# Reshaping a minibinder against a glucose-family IIA protein

The starting design is a 63-residue helical minibinder that lays its third helix across the target, with support from its second helix and the loop between them. The target is the IIA component of a glucose-subfamily phosphotransferase system (PTS) from Anaerostipes.

Target sequence: MALFSKGKEVFGCPMDGEVRPLDETPDRAFADGLLGDGVVIFPSGDKVFAPSAAKVNFTFPTRHAVGLETKSGYEYLIHVGINTNQLKGEGFHIYVEPGDYVNKGQLLLEFDQKLLKEKNLSEATPIVFANVENDNIEVLKAGRVKANEDLMVVKK

Starting design: MTLKEKLLESLREFSKSIGFSEEEVEEHVEKLREIMSGTDNERILRYIHKQIAVDYAIEKRNQ

Modelled complex:
């Protein structure tokens, strides 16, 4: 049963993959929590779905990342791969624009896993909450997780 | 100056320094302004600025 308590929100897993501690991200800025706390996912699929109902705050011209904000004000970032901005948008298809409102489970973007492998780029995908103070994130699942399964509970 | 204003000026100076035209530089600054308009979070703003600066450095290298 979904947790019914004040100040808690449940976020779904954005992709099929292996969920690991954030410090296993092969990028120090993410791994050291400079952009916030969360997890890293090593994907087994090529689609990214919204973890929550949210407003899309920003995307990049390179289409590899999306910033989202819940109605309650949690800001989070999903960053597909590491150094994947180098692809200049090649292999990425994004279906949302800044200002859009998305539903939980809505497809946000797709990416070409073969291209990332060809370019020797990590597919590791951190998801981090940029404005959650103290470690108020509870990870519900680790290891192999499917898209849209409950993944994290964020408090306050 | 606000953080957003500092980051815009930083990108302007960077783009000039690596050889973009004045018109190109202002396009870069306007793009960064547009992206940053979605958030006031300092961590995210600094990340956006860095990503955009790297993207333009790569673009210039490939010209």
């Amino acid at each position: 049963m979904a947790l019914f308590s004040k100040g808690k929100e449940v976020f779904g897993c954005p992709m099929d993959g292996e969920v690991r501690p954030l410090d296993e991200t092969p990028d120090r800025a993410f791994a050291d929590g400079l952009l916030g706390d969360g997890v890293v996912i090593f994907p087994s699929g090529d689609k990214v779905f919204a973890p929550s109902a949210a407003k899309v705050n920003f995307t990049f011209p390179t289409r590899h990342a999306v910033g989202l904000e819940t109605k309650s004000g949690y800001e989070y970032l999903i960053h597909v791969g590491i150094n994947t901005n180098q692809l200049k948008g090649e292999g990425f298809h994004i279906y949302v624009e800044p200002g859009d409102y998305v539903n939980k489970g809505q497809l946000l973007l797709e990416f070409d896993q073969k291209l990332l492998k060809e370019k020797n780029l990590s597919e590791a995908t951190p998801i981090v909450f940029a404005n959650v103070e103290n470690d108020n994130i509870e990870v519900l699942k680790a290891g192999r997780v499917k898209a849209n399964e409950d993944l994290m509970v964020v408090k306050k | 100056m606000t953080l957003k204003e500092k980051l815009l000026e930083s990108l302007r100076e960077f783009s000039k320094s690596i050889g973009f035209s004045e018109e190109e530089v202002e396009e870069h600054v306007e793009k960064l302004r547009e992206i940053m308009s979605g958030t006031d979070n300092e961590r995210i703003l600094r990340y956006i600025h860095k990503q955009i600066a790297v993207d333009y450095a790569i673009e210039k290298r490939n010209q």

All structures and binding effects here are computed; none is measured.

The binder's I35, I44, I48 and I52 gather around target F58 and F60. Binder Y47 reaches target H79, while binder Q51 and D55 hydrogen-bond to target N85. Each variant is made from the baseline, the best design so far, and its swaps are carried forward only if it becomes the new baseline.

## I35→M, I44→F, Q51→M and N62→K

Binder I35 rests on target F58 and P61, and I44 on target F58 and A130. Q51 meets target F60, H64 and N85, while N62 grazes target K88. Suppose someone says these four swaps make a better binder. Do you agree?

You should disagree: predicted binding is far worse. M51 loses the hydrogen bond to target N85, F44 reaches additionally to target E75, Y76 and L77, and binder N41 lets go of target A130. Lost hydrogen bonds and added bulk may both contribute.

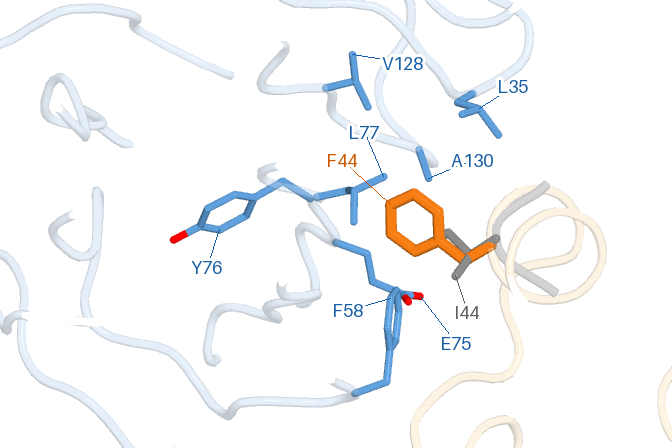
I44→F beside target L35, F58, E75, Y76, L77, V128 and A130, with the old side chain gray, the new orange and target residues blue. Throughout, dashed lines are the polar contacts of just the one model drawn; some don't hold up in repeat predictions, and the text doesn't count them.

## R43→S and I48→Y

Binder R43 lies against target L35 and hydrogen-bonds to the target backbone at A130; I48 covers target F58 and F60. Is the binder weaker or stronger with serine and tyrosine here?

Much weaker, the prediction says, and no reliable pose emerges. Serine may be too short to replace arginine, or tyrosine too large for the space.

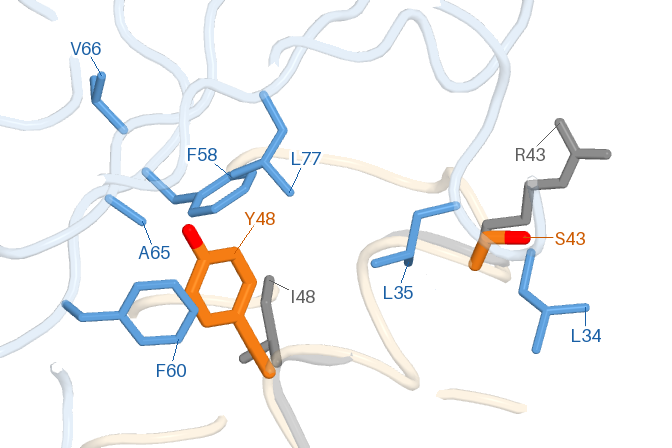
I48→Y and R43→S overlaid on the earlier pose, with target L34, L35, F58, F60 and L77.

## E26→N

Binder E26, in the second helix, makes no lasting contact with the target. Would asparagine hurt how the binder sticks?

No, the computed outcome is about the same. N26 also stays clear of the target, which probably explains why, although binder N41 stops packing against target A130.

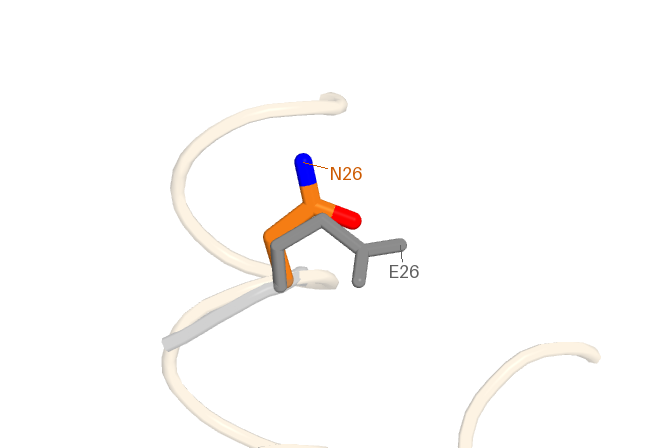
E26→N, with no target residue near enough to draw.

## I35→K, G38→K, Q51→H and I52→A

Binder I35 touches target F58 and P61, and the G38 backbone hydrogen-bonds to target N57. Q51 and I52 share target F60, with Q51 also meeting target H64 and N85. Do these swaps give better affinity than the baseline has?

No, predicted affinity is far poorer, and the binder cannot be placed with confidence. Removing two isoleucines plausibly weakens the hydrophobic face, but the four effects cannot be separated.

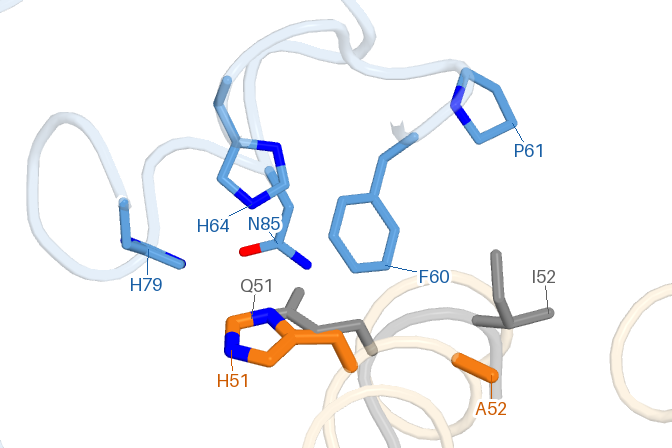
Q51→H and I52→A with target F60, P61, H64, H79 and N85.

## Y47→L and Q51→H

Binder Y47 nestles among target L35, F60, L77 and H79, hydrogen-bonding to the last, while Q51 bonds to target N85. Would you agree that leucine and histidine improve on them?

The prediction disagrees: binding is far worse, with no dependable pose. Leucine lacks tyrosine's ring and hydroxyl, and histidine presents its polar atoms differently from glutamine, so either could be responsible.

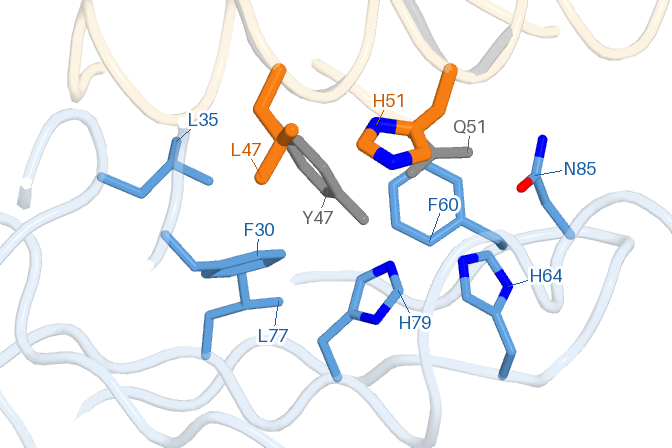
Q51→H and Y47→L overlaid on the earlier pose, with target L35, F60, H64, L77, H79 and N85.

## I35→T

Binder I35 leans on target F58 and P61. Weaker or stronger with threonine?

Weaker, as modelled. T35 only brushes the target from F58 to P61. Elsewhere, binder Y47 gains target F30, and N41 stops packing against target A130. In this setting, the smaller side chain seems to give up useful packing.

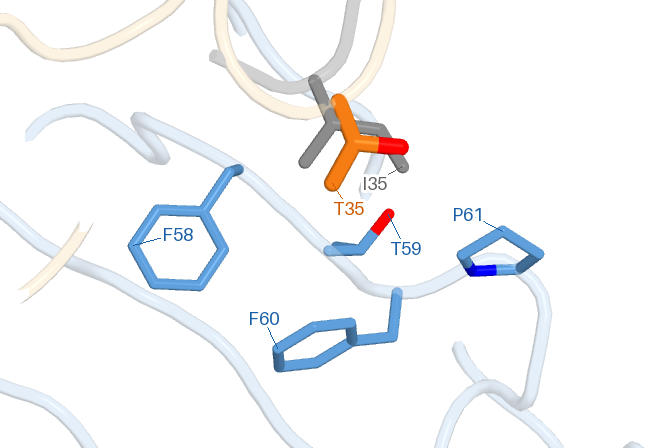
I35→T with target F58, T59, F60 and P61.

## K31→E, I48→A, D55→S and I58→L

Binder K31 touches target P61, I48 covers target F58 and F60, D55 bonds to target N85, and I58 skims target Q86 and K88. Would these four swaps hurt?

Yes, they are predicted to. E31 and S55 preserve their contacts, and L58 still skims target Q86. But A48 hardly reaches target F60, and binder Y47 loses target L77. A gap left by alanine is a plausible cause, though it is not isolated.

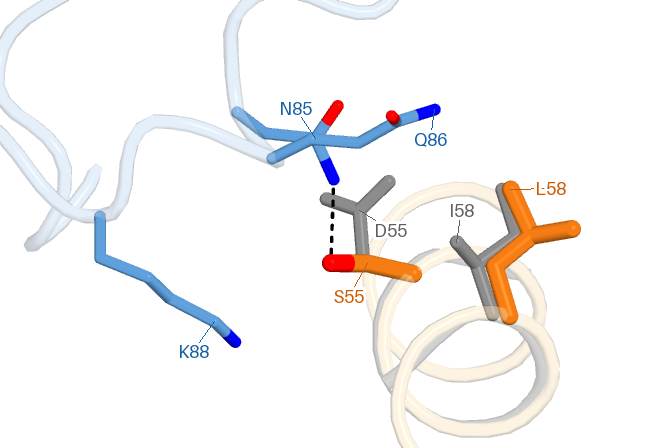
D55→S and I58→L with target N85, Q86 and K88, the old binder overlaid on the new pose.

## K31→G, R43→K, Y47→D and V54→L

Binder K31 meets target P61, R43 holds target L35 and A130, Y47 sits among target L35, F60, L77 and H79, and V54 grazes target N85. Does this set improve affinity?

No, expected affinity is far poorer, and no trustworthy pose forms. Aspartate would bring a charge into largely hydrophobic surroundings, and glycine may loosen the second helix; neither is tested alone.

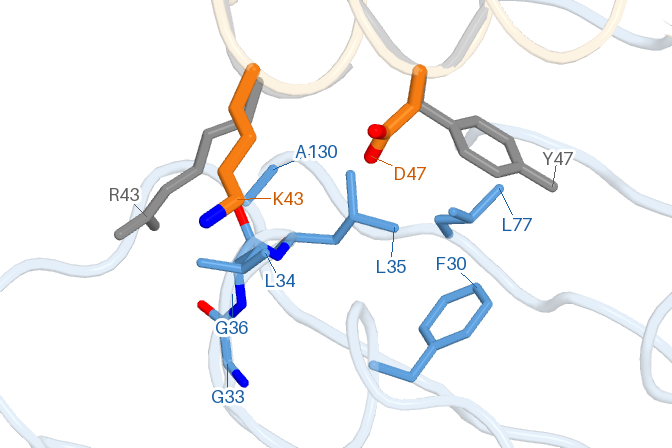
Y47→D and R43→K overlaid on the earlier pose, with target F30, L34, L35, G36, L77 and A130.

## K31→L, G38→Y, I44→L and I52→L

Binder K31 touches target P61, the G38 backbone bonds to target N57, I44 lies on target F58 and A130, and I52 on target F60. Someone claims this variant beats the baseline. Agree or disagree?

Agree: it is predicted to bind better and becomes the baseline. Y38 keeps the backbone bond and adds packing on target N57 and P98. L44 adds target E75, L31 stays on target P61, and L52 only brushes target F60. Binder R43 and Y47 gain packing, although Q51 loosens its hold on target N85. Broader surface coverage probably helps, but no single swap can take the credit.

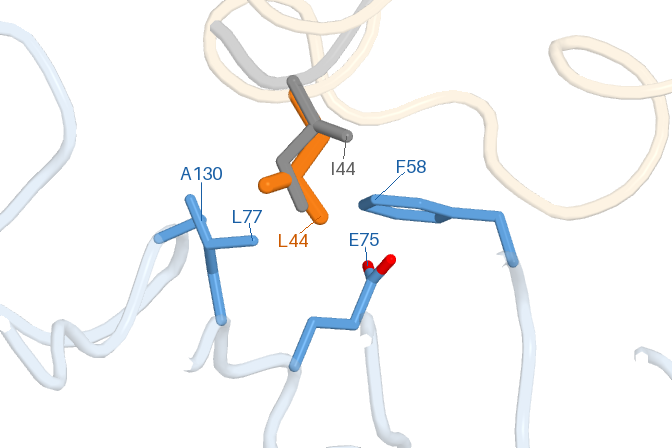
I44→L with target F58, E75, L77 and A130.

## K50→G and D55→S

Binder K50 has no persistent target contact, while D55 both presses against target N85 and hydrogen-bonds to it. Is binding weaker or stronger with glycine and serine?

Stronger, by prediction, so both swaps join the baseline. S55 keeps the hydrogen bond, G50 remains out of contact, and binder L52 settles onto target F60. The helix may sit a little differently, but the contacts do not show which swap helps.

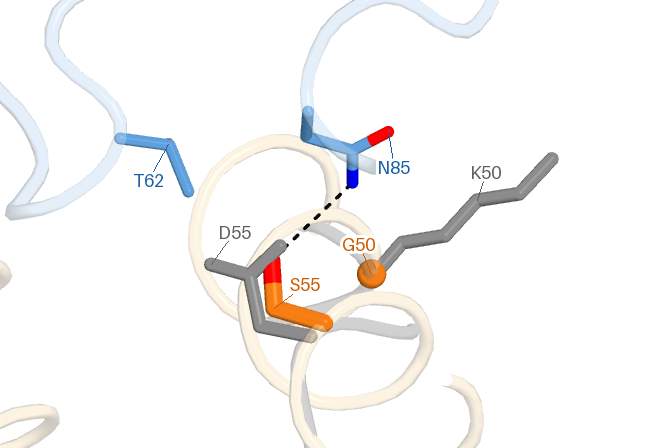
D55→S and K50→G with target T62 and N85.

## K6→E

Binder K6, in the first helix, has no regular partner on the target. Would reversing its charge hurt?

No real effect is expected, and the baseline stands. E6 finds no partner either, so it is probably too remote to matter.

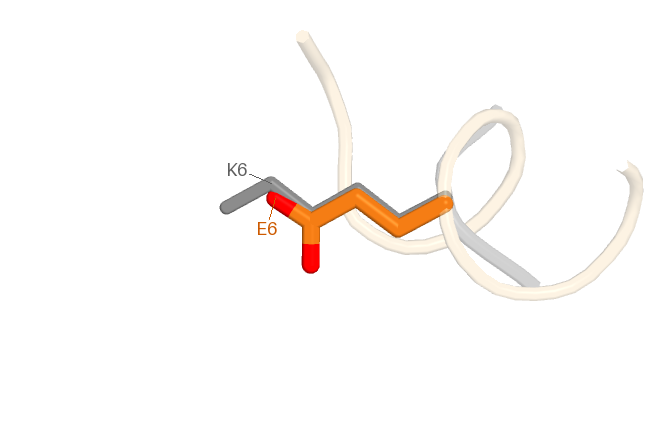
K6→E, with no target residue close enough to show.

## I48→K and V54→I

Binder I48 covers target F58 and F60, and V54 just reaches target N85. Do lysine and isoleucine give better affinity?

No, computed affinity is far poorer, with no convincing pose. Burying a charge against two phenylalanines is the likelier problem, consistent with the earlier losing variants that replace I48, though each includes other swaps.

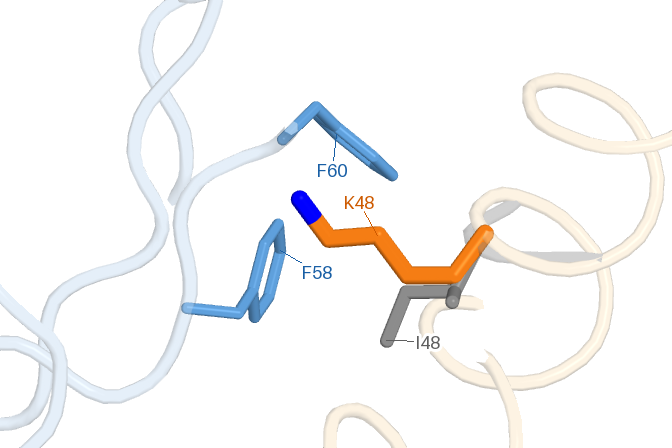
I48→K overlaid on the earlier pose, with target F58 and F60.

## Q51→H

Binder Q51 now lies against target F60, hydrogen-bonds to target H64 and makes a backbone hydrogen bond to target N85. Would you accept the claim that histidine alone makes a better binder?

You should reject it: predicted binding is far worse, and the binder's placement becomes uncertain. A rigid ring may not fit where glutamine's flexible amide does. This swap could account for much of the loss in both earlier variants containing it.

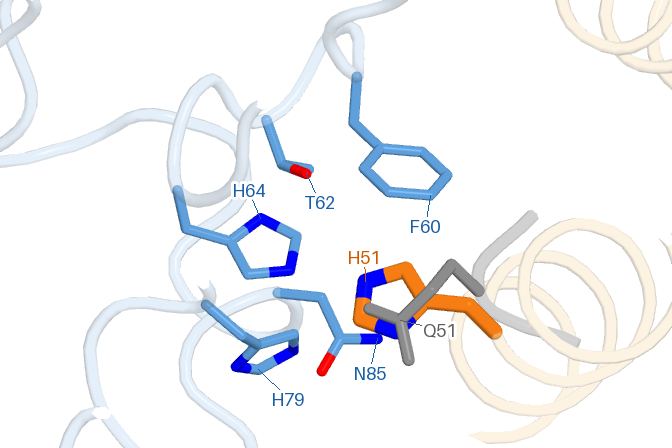
Q51→H with target F60, T62, H64, H79 and N85.

## Q51→N

Asparagine keeps the amide of binder Q51, which meets target F60, H64 and N85, but is one carbon shorter. Weaker or stronger?

Weaker in the prediction, though less severely than with histidine. N51 retains the same contacts, yet binder Y38 loses its backbone bond to target N57. Perhaps the binder shifts to make up for the shorter reach.

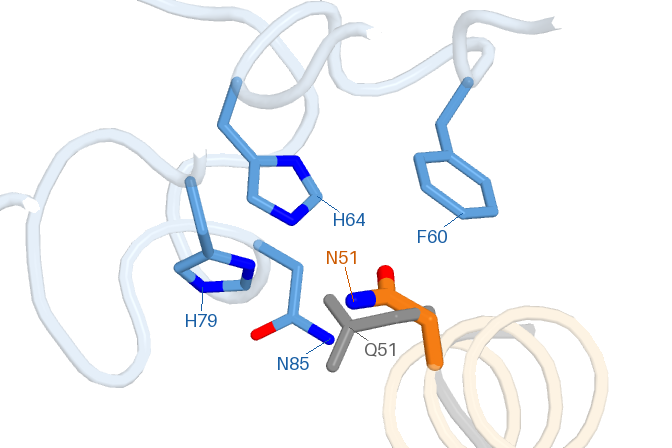
Q51→N with target F60, H64, H79 and N85.

## R43→K, Y47→F, L52→A and V54→Y

Binder R43 bonds to the target backbone at L34 and A130, and Y47 to target H79. L52 rests on target F60, and V54 skims target N85. Would these swaps hurt the binder's grip?

Yes, a large loss is predicted, and no reliable pose remains. Even conservative swaps remove specific chemistry: lysine lacks arginine's branched hydrogen-bonding head, and phenylalanine lacks the hydroxyl. Those losses may matter, as may the size changes at 52 and 54.

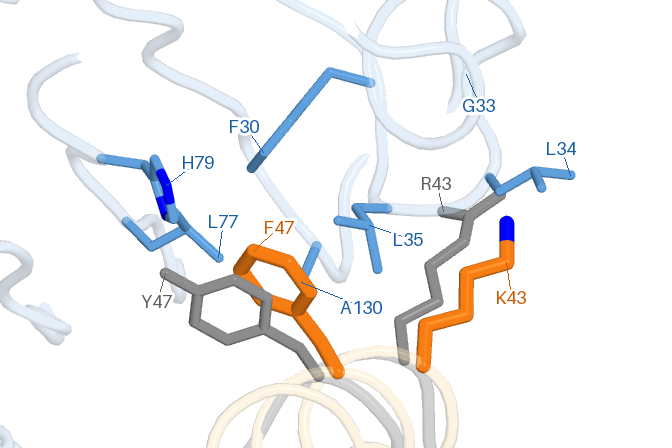
Y47→F and R43→K overlaid on the earlier pose, with target F30, L34, L35, L77, H79 and A130.

## Y47→L

Binder Y47 contacts target L35, F58, F60 and L77 and hydrogen-bonds to target H79. Does leucine alone offer better affinity?

No, modelled affinity is far poorer. L47 keeps only target L35 and L77. Binder Q51 picks up a bond to target H79, but L52 slips from target F60 to P61, and R43 loses packing on target A130. Hydrophobicity alone apparently cannot replace tyrosine's reach and polar tip.

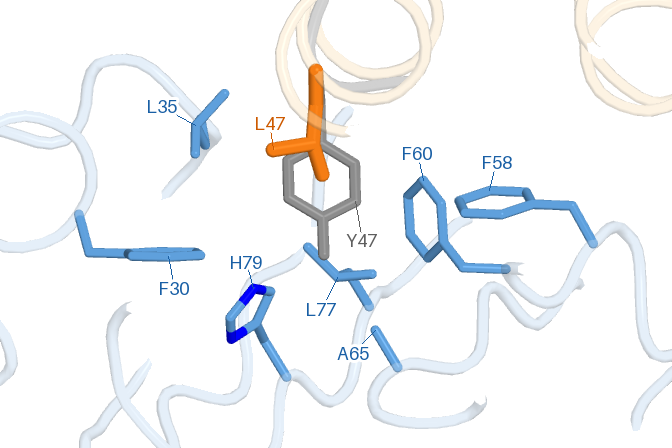
Y47→L with target F30, L35, F58, F60, A65, L77 and H79.

## L44→F

Binder L44 sits against target F58, E75 and A130. Suppose the claim is that phenylalanine does better. Agree or disagree?

Disagree: it is predicted to bind far worse. F44 keeps those partners and adds target Y76 and L77, so the contacts do not explain the loss. The ring may crowd the site, which would also fit the earlier variant containing F44.

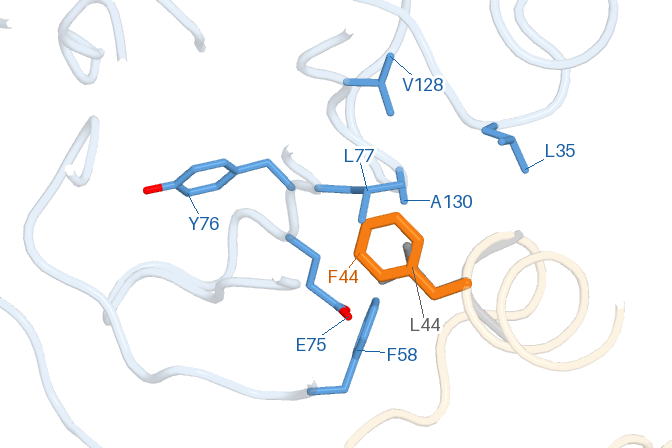
L44→F with target L35, F58, E75, Y76, L77, V128 and A130.

## I35→T

In the current baseline, binder I35 rests on target F58 and F60. Is this binder weaker or stronger with threonine?

Stronger, according to the prediction, and the swap is kept. T35 lightly touches the target from N57 to F60, while binder Y38 gains target G99. The same swap is unfavorable in the starting design, so context matters. With L31 and Y38 now on either side, a smaller residue may let the loop settle closer, where before it seems mainly to cost packing.

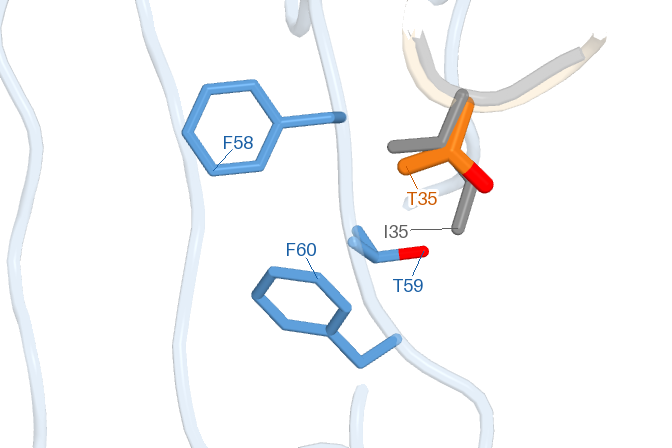
I35→T with target F58, T59 and F60.

## The resulting design and what the target wants

The best design carries K31→L, I35→T, G38→Y, I44→L, K50→G, I52→L and D55→S. It is predicted to bind far better than the start, with a confidently modelled interface.

Final design: MTLKEKLLESLREFSKSIGFSEEEVEEHVELLRETMSYTDNERLLRYIHGQLAVSYAIEKRNQ

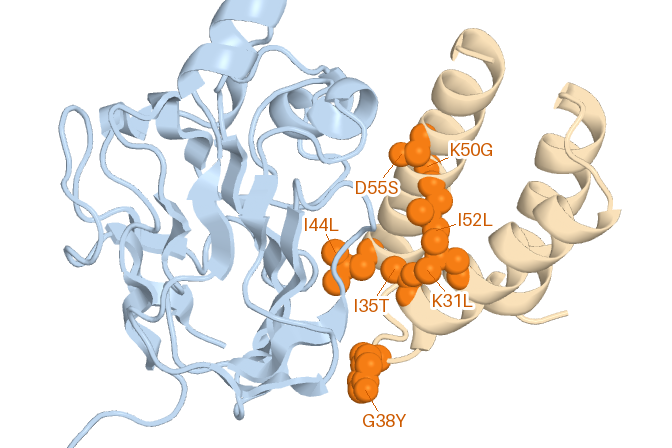
The whole final complex, target pale blue and binder pale orange, with side chains that differ from the start as orange spheres.

The predictions favor a third helix that covers target F58 and F60 with medium-sized aliphatic side chains: L44, I48 and L52. Among these belongs a tyrosine at binder position 47, combining broad ring packing with a hydrogen bond to target H79.

Around that center, they favor polar groups with suitable reach. Binder Q51 bonds to target H64 and N85 and outperforms both histidine and asparagine. R43 holds the target backbone at L34 and A130, T39 bonds to target E75, and S55 to target N85, though none of these three is tested alone. At the edges, binder L31 covers target P61, Y38 spreads over target N57, P98 and G99, and I58 meets target Q86. Threonine at binder position 35 is favored only in the later setting.

The predictions argue against phenylalanine at binder position 44, leucine at 47, and a ring or shorter amide at 51. Less directly, through combined swaps, they also discourage replacing R43, putting a charge at 47 or 48, and making the side chain at 48 much smaller or larger.